A tryptophan, set among other aromatic side chains on a face of β-strands, marked the binding site on the target, a Dcp1-like decapping protein from Fungi incertae sedis.

Target sequence: MNADARVALNLRVLKRHDKCIRRIVDSTSFAVVYTFSRETKEWTKAGVEGTLFLVERSVSPLYGFFIMNRLGLENFSASLNRSMEIILTPEFVIYQNDTGKVYGLWAYEATDRERIGNMLIE

The starting design was a 68-residue minibinder that laid two helices against this face.

Starting sequence: NYSRFSKKTLEFMLSFLRFVLKDFQRILEEAKKNGGNPSDIEKFQRIIKEVEQAMQEVQDAIKEAEQQ

Structure prediction before any mutation:
Amino acid sequence: MNADARVALNLRVLKRHDKCIRRIVDSTSFAVVYTFSRETKEWTKAGVEGTLFLVERSVSPLYGFFIMNRLGLENFSASLNRSMEIILTPEFVIYQNDTGKVYGLWAYEATDRERIGNMLIE
Amino acid sequence: NYSRFSKKTLEFMLSFLRFVLKDFQRILEEAKKNGGNPSDIEKFQRIIKEVEQAMQEVQDAIKEAEQQ
Repeated sequence: MNADARVALNLRVLKRHDKCIRRIVDSTSFAVVYTFSRETKEWTKAGVEGTLFLVERSVSPLYGFFIMNRLGLENFSASLNRSMEIILTPEFVIYQNDTGKVYGLWAYEATDRERIGNMLIE
Repeated sequence: NYSRFSKKTLEFMLSFLRFVLKDFQRILEEAKKNGGNPSDIEKFQRIIKEVEQAMQEVQDAIKEAEQQ
């Protein structure tokens, strides 16, 4: 399967989950998501890992990311907006979404980490 | 460059990295126990080293904050 066909297939799959997704801006082959529980003050696995896609949407919020979860039944998605608080380092990202939930993200490929993190700030 | 973060933020970052390390150590052990692909085992070992390096950098930044 050539690269254009793979992009089109991935976009078709992503649109099944969010029909407003217009294009894939960037991706990393594998990332894992962790969550912090404010109740227990402990980190846990979110149960999400797989290919991460940074996506552009046709309506607000214009950007988000989506992880095609290979572990379980549910994929992960998050919107990028200015209410989001983010800790960005060259190796990892910690962020709080608009409902106050805190997540940590680790991309498997070191060369992808800083690039993806910088795009999340955009 | 972790020195731009407050000590409180650095400690939170360290707690995240400790959990990430534990997770990949568990993944590595499972791969070894189940006769996993050698290239996957090498990948997990590399990631563990990268997490340990990030942890060391955060720990060093905490130490610098405490000394100043």

All structures and outcomes described here were predicted by computation, and none was measured in an experiment. The binder's first helix ran across the target's Trp43, Tyr34 and Phe92, while its second lay by the target's Trp106 and Tyr108. Each candidate was made from the best design so far, the current lead, and its changes were kept only if it improved on that lead.

The first candidate, E50D, shortened a second-helix glutamate that formed a salt bridge with the target's Arg113. Its predicted binding paralleled that of the starting design. Asp50 kept the bridge and rested against the target's Trp106 and Arg113, so either acid seemed to serve equally well.

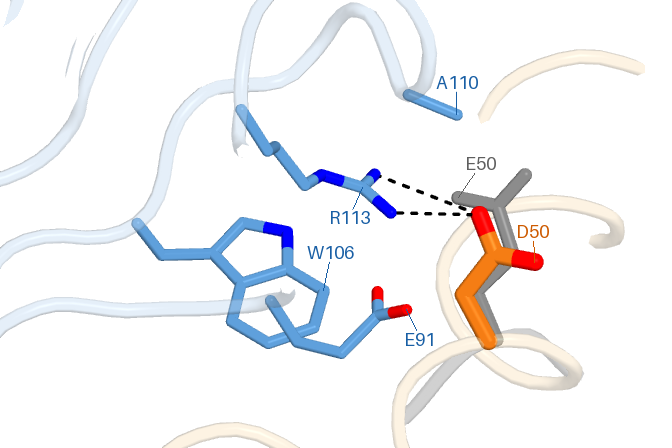
E50D, with the old side chain in gray, the new one in orange, and target residues including Trp106 and Arg113 in blue. These views use one predicted model apiece and draw its polar contacts as dashes; the text goes by what most predictions agree on, which may be fewer bonds.

I47L moved the branch point of a second-helix side chain that lay against the target's Trp106 and Tyr108. The variant was predicted to associate more readily than the starting design and became the current lead. Leu47 retained only Tyr108, which the binder's Phe44 now also reached, while the binder's Val20 left Trp106. The helices may have settled more comfortably, though these contacts did not clearly explain the gain.

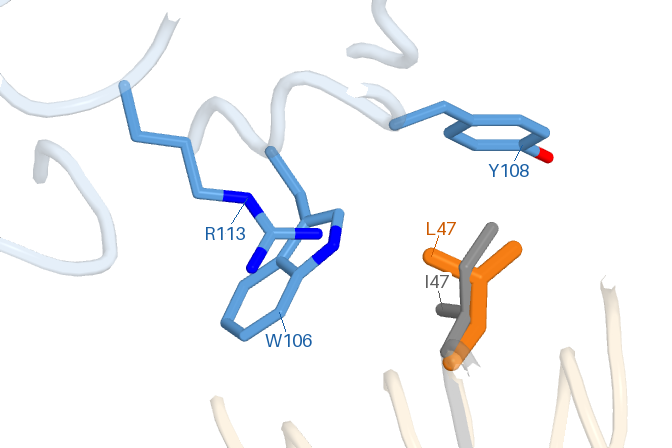
I47L beside the target's Trp106, Tyr108 and Arg113.

F16T replaced a first-helix ring nestled among the target's Tyr34, Trp43, Phe92, Ile94 and Gly104. Judged against the current lead, it conferred greatly diminished binding in the model. The binder could no longer be placed reliably, probably because a small, polar threonine could not fill this aromatic pocket.

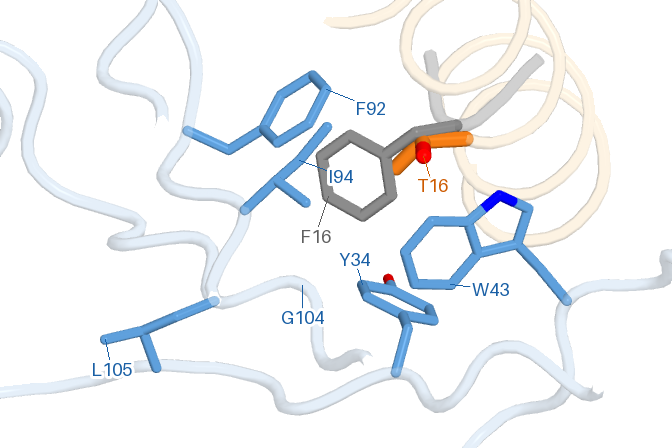
F16T among the target's Tyr34, Trp43, Phe92 and Ile94.

R4K/L47F changed a loop arginine that hydrogen-bonded to the backbone of the target's Leu88, along with the leucine on the target's Tyr108. In predicted binding, the pair underperformed the current lead. Phe47 still met Tyr108, but Lys4 found no lasting partner. The missing hydrogen bond was a plausible cause, although this candidate alone could not separate the changes.

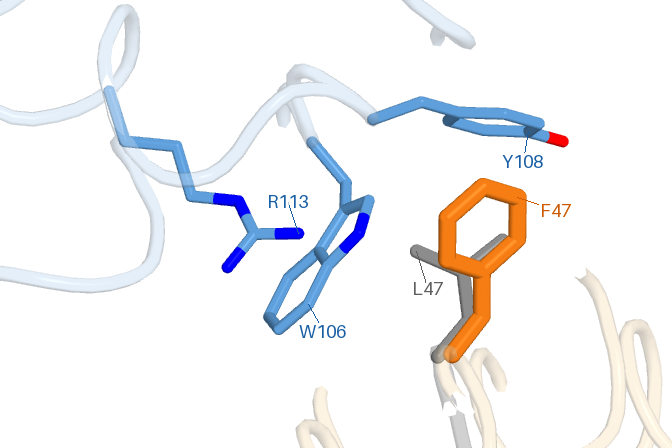
L47F near the target's Trp106, Tyr108 and Arg113.

E50M put a flexible, nonpolar side chain in place of the glutamate paired with the target's Arg113. This variant was expected to associate more readily than the current lead, and E50M was carried forward with I47L. Met50 lay on the target's Trp106, as the binder's Val20 did once again. The binder's Phe24 and Lys43 reached the target's Phe30, while Phe24 and Phe44 left the target's Tyr108. Covering the tryptophan was apparently worth more than the salt bridge.

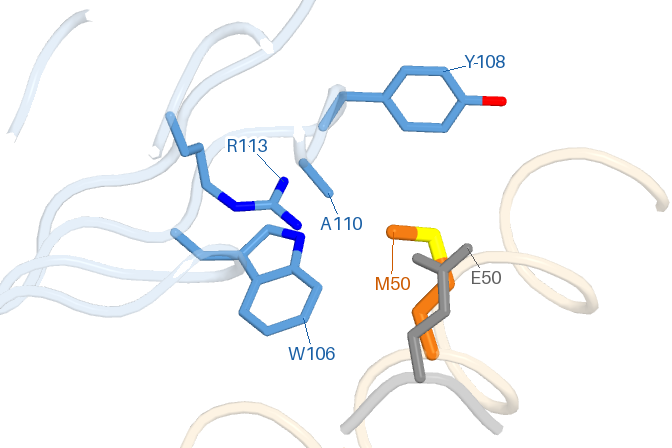
E50M with the target's Trp106, Tyr108 and Arg113.

M13W enlarged a first-helix methionine that fitted against the target's Ile87 and Phe92. Relative to the current lead, it sharply reduced predicted binding. No dependable bound arrangement emerged, suggesting that a rigid indole was too bulky for the space.

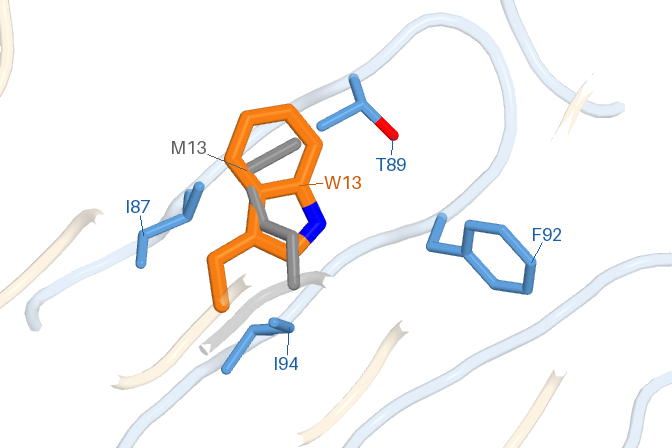
M13W beside the target's Ile87, Phe92 and Ile94.

F24P/F44Y altered the binder's Phe24, which touched the target's Phe30, Val32 and Trp106, and its Phe44, which also touched Phe30. Computed binding fell far short of the current lead's. Neither new residue held a contact, and the binder's Asp23 lost its hydrogen bond to the target's Tyr34. Proline, which removed an aromatic ring and tends to disrupt helices, was the likelier cause, but it was not tested alone.

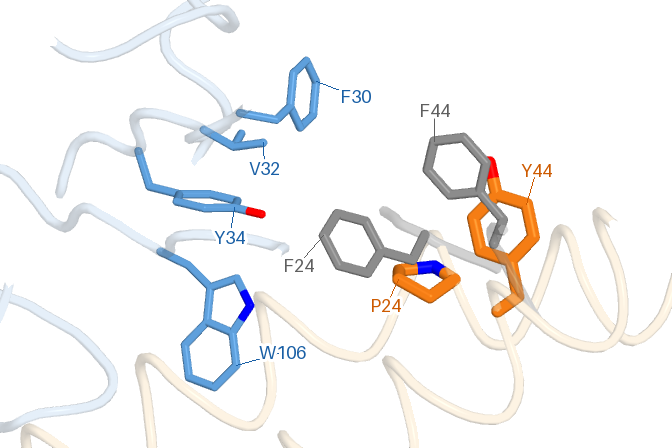
F24P/F44Y with the target's Phe30, Val32, Tyr34 and Trp106.

N1I/F16S changed the binder's first residue, which had no stable contact, and the ring in the pocket lined by the target's Tyr34, Trp43 and Phe92. The variant was predicted to associate far less readily than the current lead. It had no reliable placement, and the resemblance to F16T pointed to the emptied pocket.

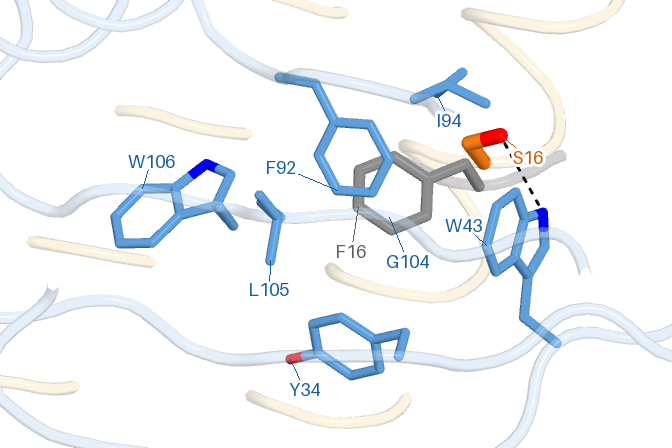
F16S among the target's Tyr34, Trp43, Phe92 and Gly104.

F19E/I27R introduced opposite charges into the first helix, where Phe19 lay on the target's Tyr34, Trp43 and Thr44, and Ile27 grazed the target's Lys45. Judged against the current lead, the pair conferred improved predicted binding, and both changes were kept. Glu19 still leaned on Tyr34 and Trp43, and Arg27 formed a salt bridge with the target's Glu49. That bridge may have outweighed a hydrogen bond lost between the binder's Arg46 and the target's Tyr108, though either change could have contributed.

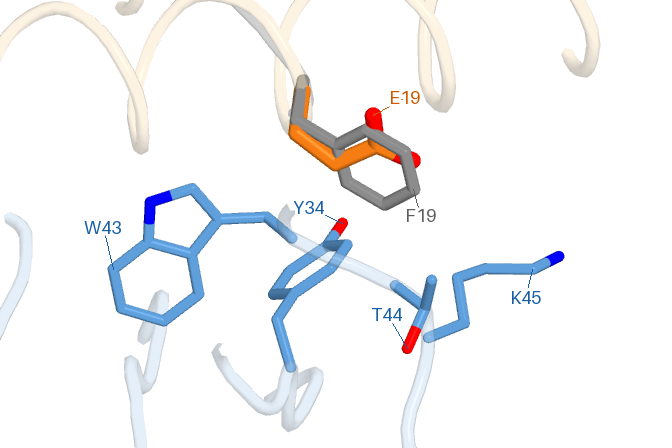
F19E beside the target's Tyr34, Trp43, Thr44 and Lys45.

F12Y/A54G added a hydroxyl to a first-helix ring lying against the target's Phe36, Trp43 and Val102, and trimmed a second-helix alanine that brushed the target's Glu91. Its modelled binding underperformed that of the current lead. Tyr12 kept the same neighbours, while Gly54 had no steady partner. The cost could have come from a hydroxyl in nonpolar surroundings, from glycine loosening the helix, or from both.

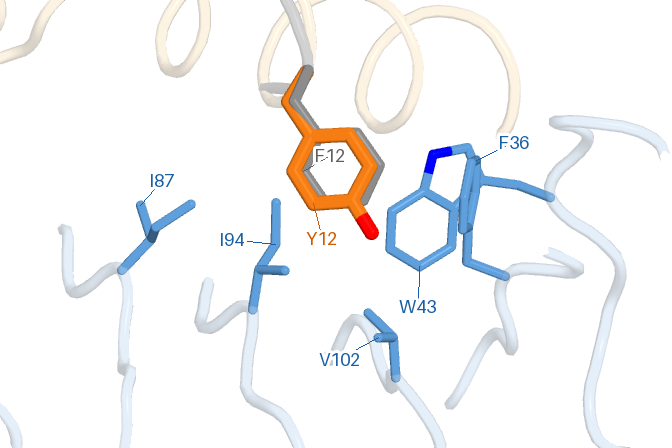
F12Y near the target's Phe36, Trp43 and Val102.

Y2F/R27H changed a loop tyrosine resting on the target's Thr89 and the arginine paired with the target's Glu49. The variant was expected to associate less readily than the current lead. Phe2 kept Thr89 and added the target's Phe92. His27 offered Glu49 only a hydrogen bond, and the binder's Asp23 now sat close to that acid. A mostly neutral histidine probably did little to offset the neighbouring negative charges, although Y2F could not be excluded.

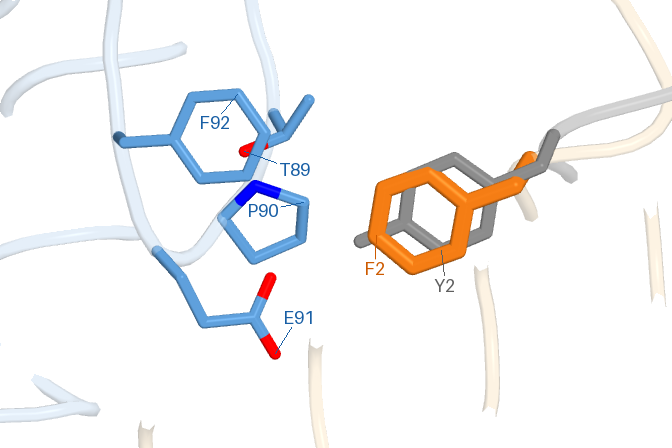
Y2F beside the target's Thr89, Pro90 and Phe92.

F12A removed the ring that touched the target's Phe36, Trp43 and Val102. Against the current lead, it conferred diminished binding in the model. Ala12 only skimmed the target's Ile94, presumably leaving that hydrophobic patch uncovered.

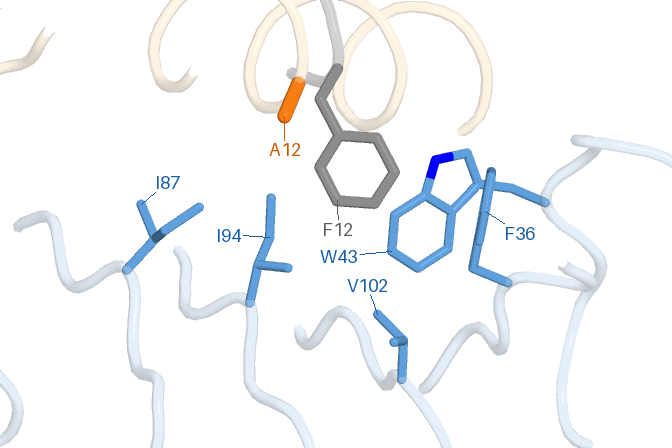
F12A with the target's Phe36, Trp43, Ile94 and Val102.

L47F, now on its own, replaced a leucine that by this stage touched the target's Phe30 and Tyr108. Predicted binding paralleled that of the current lead, so leucine stayed. Phe47 kept both partners, with small rearrangements nearby. The position seemed to have room for a ring, which cast suspicion on R4K in the earlier pair, although the lead had since changed.

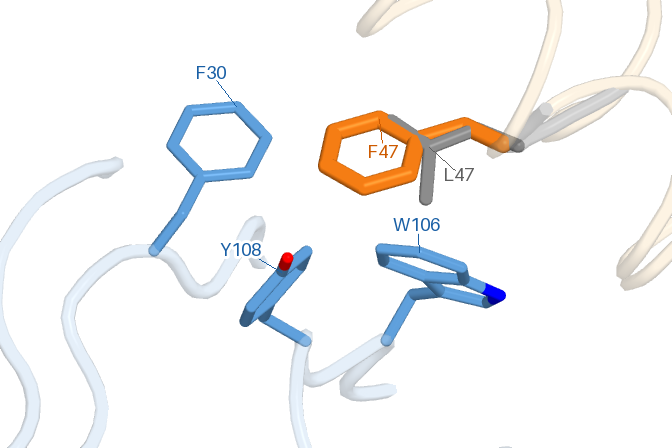
L47F beside the target's Phe30, Trp106 and Tyr108.

L47A cut the same leucine, with its contacts to the target's Phe30 and Tyr108, down to a methyl group. This variant was computed to associate less readily than the current lead. Ala47 lost Phe30, and new contacts from the binder's Lys43 and Arg46 to Tyr108 apparently could not replace the nonpolar bulk.

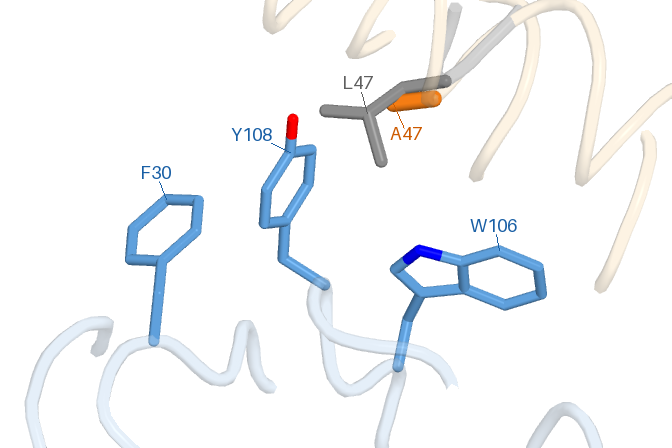
L47A near the target's Phe30, Trp106 and Tyr108.

M13R placed a charge where methionine met the target's Ile87 and Phe92. Compared with the current lead, it gave much weaker predicted binding. Arg13 lay against the target's Phe92 and Ile94, while Ile87 lost contact with it and with the binder's Phe5 and Thr9. Taken with M13W, this suggested a need for a nonpolar side chain of moderate size.

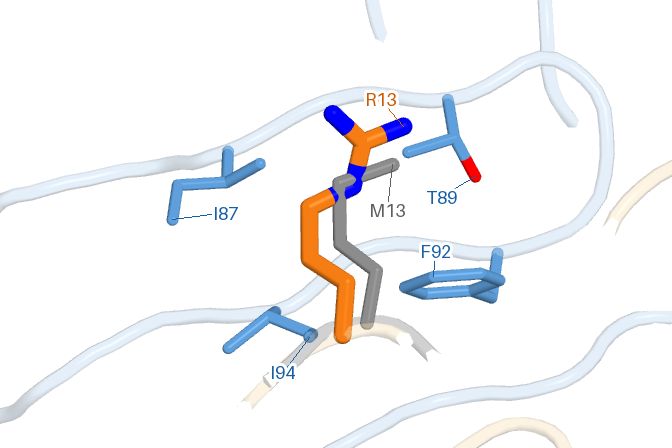
M13R among the target's Ile87, Phe92 and Ile94.

F16L substituted a smaller hydrophobic residue for the ring touching the target's Tyr34, Trp43, Phe92, Ile94, Gly104 and Leu105. Its predicted binding trailed the current lead's. Leu16 stayed in the pocket but no longer reached Phe92 or Leu105. The loss was milder than with threonine, implying that both hydrophobicity and size mattered.

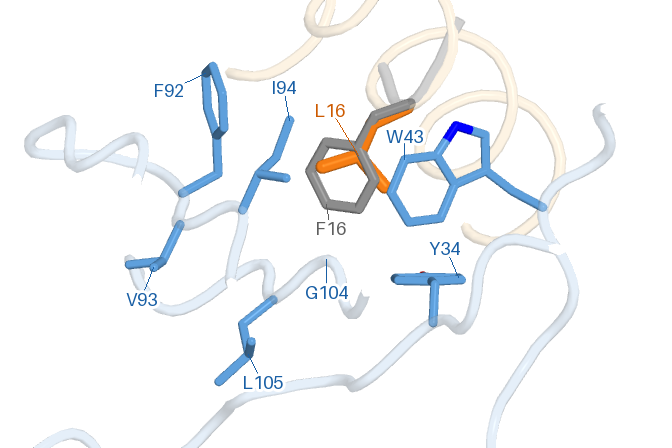
F16L with the target's Tyr34, Trp43, Phe92 and Leu105.

F24W enlarged the first-helix ring resting on the target's Phe30 and Trp106. The variant was modelled as associating far less readily than the current lead. Trp24 traded Trp106 for the target's Tyr108, and the binder's Lys43 and Leu47 both lost Phe30. The larger ring probably crowded its neighbours out of position.

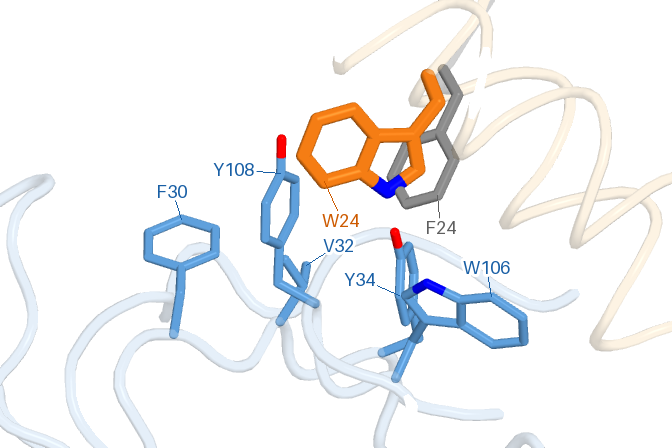
F24W beside the target's Phe30, Trp106 and Tyr108.

N1F/K43R changed the binder's unengaged first residue and a second-helix lysine lying on the target's Phe30. Judged against the current lead, the pair greatly diminished computed binding. Phe1 settled on the target's Thr89 and Pro90, while the binder's Tyr2 lost Thr89. Arg43 left Phe30 for a salt bridge with the target's Glu109, close to the target's like-charged Arg70. Either disturbance might have outweighed the new contacts.

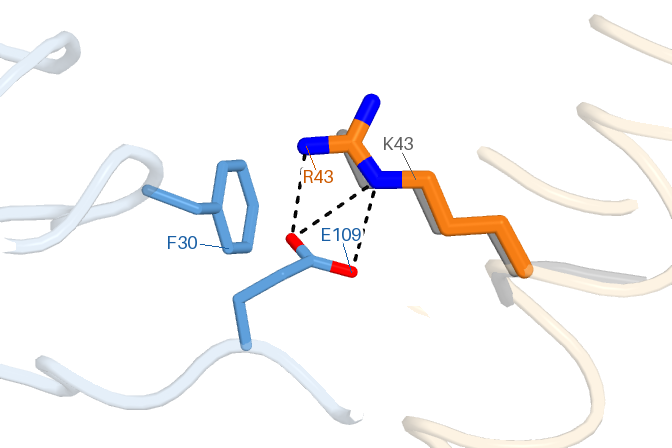
K43R with the target's Phe30 and Glu109.

R27Q exchanged the arginine bridging to the target's Glu49 for a neutral amide. In predicted binding, it underperformed the current lead. Gln27 scarcely reached the target's Lys45 and Glu49. This single change supported the inference from the paired ones that a long, positive side chain was useful here.

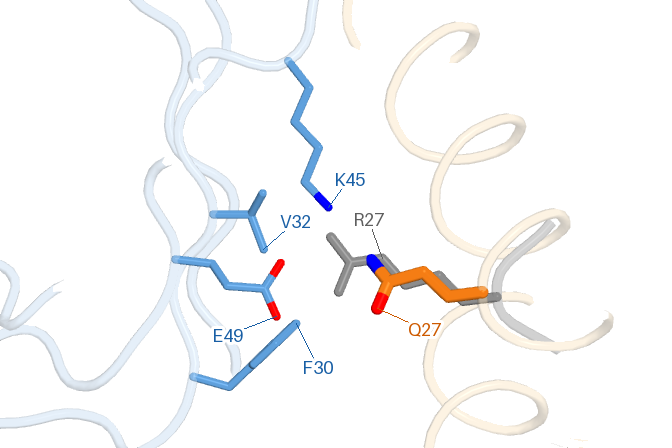
R27Q near the target's Lys45 and Glu49.

The best design overall was F19E/I27R/I47L/E50M. It was predicted to bind far better than the starting design, and its interface was modelled with confidence.

Final sequence: NYSRFSKKTLEFMLSFLREVLKDFQRRLEEAKKNGGNPSDIEKFQRLIKMVEQAMQEVQDAIKEAEQQ

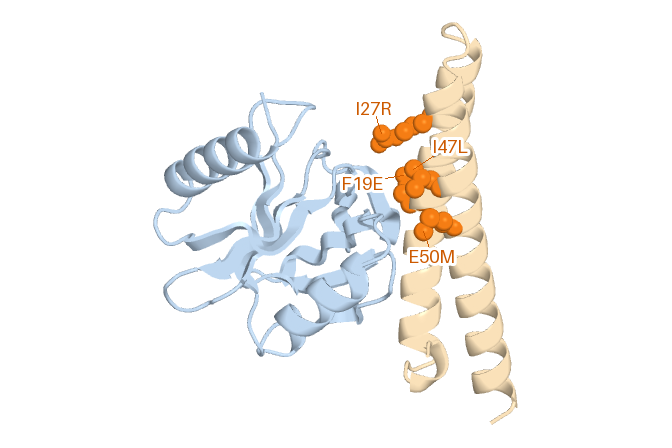
The final complex, with the target in pale blue, the binder in pale orange and the side chains changed by F19E/I27R/I47L/E50M as orange spheres.

The predictions favored a binder whose first helix fitted closely onto the target's hydrophobic strands. The binder's Phe16 filled the pocket lined by the target's Tyr34, Trp43 and Phe92, with Phe12 covering the target's Phe36 and Val102 on one side, and Phe24 spanning the target's Phe30 and Trp106 on the other. Binder position 13 suited a flexible, nonpolar methionine. On the second helix, the models preferred leucine or phenylalanine at 47 and methionine over an acid at 50. Charge belonged toward the edge, where the binder's Arg27 and Asp23 paired with the target's Glu49 and Lys45, respectively, and glutamate was accommodated at binder position 19.

The predictions disfavored smaller side chains at binder positions 12 and 16, alanine at 47, tryptophan at 13 or 24, arginine at 13 and loss of the positive charge at 27. Proline or glycine within the helices also looked unfavorable, although each was tried only alongside another change.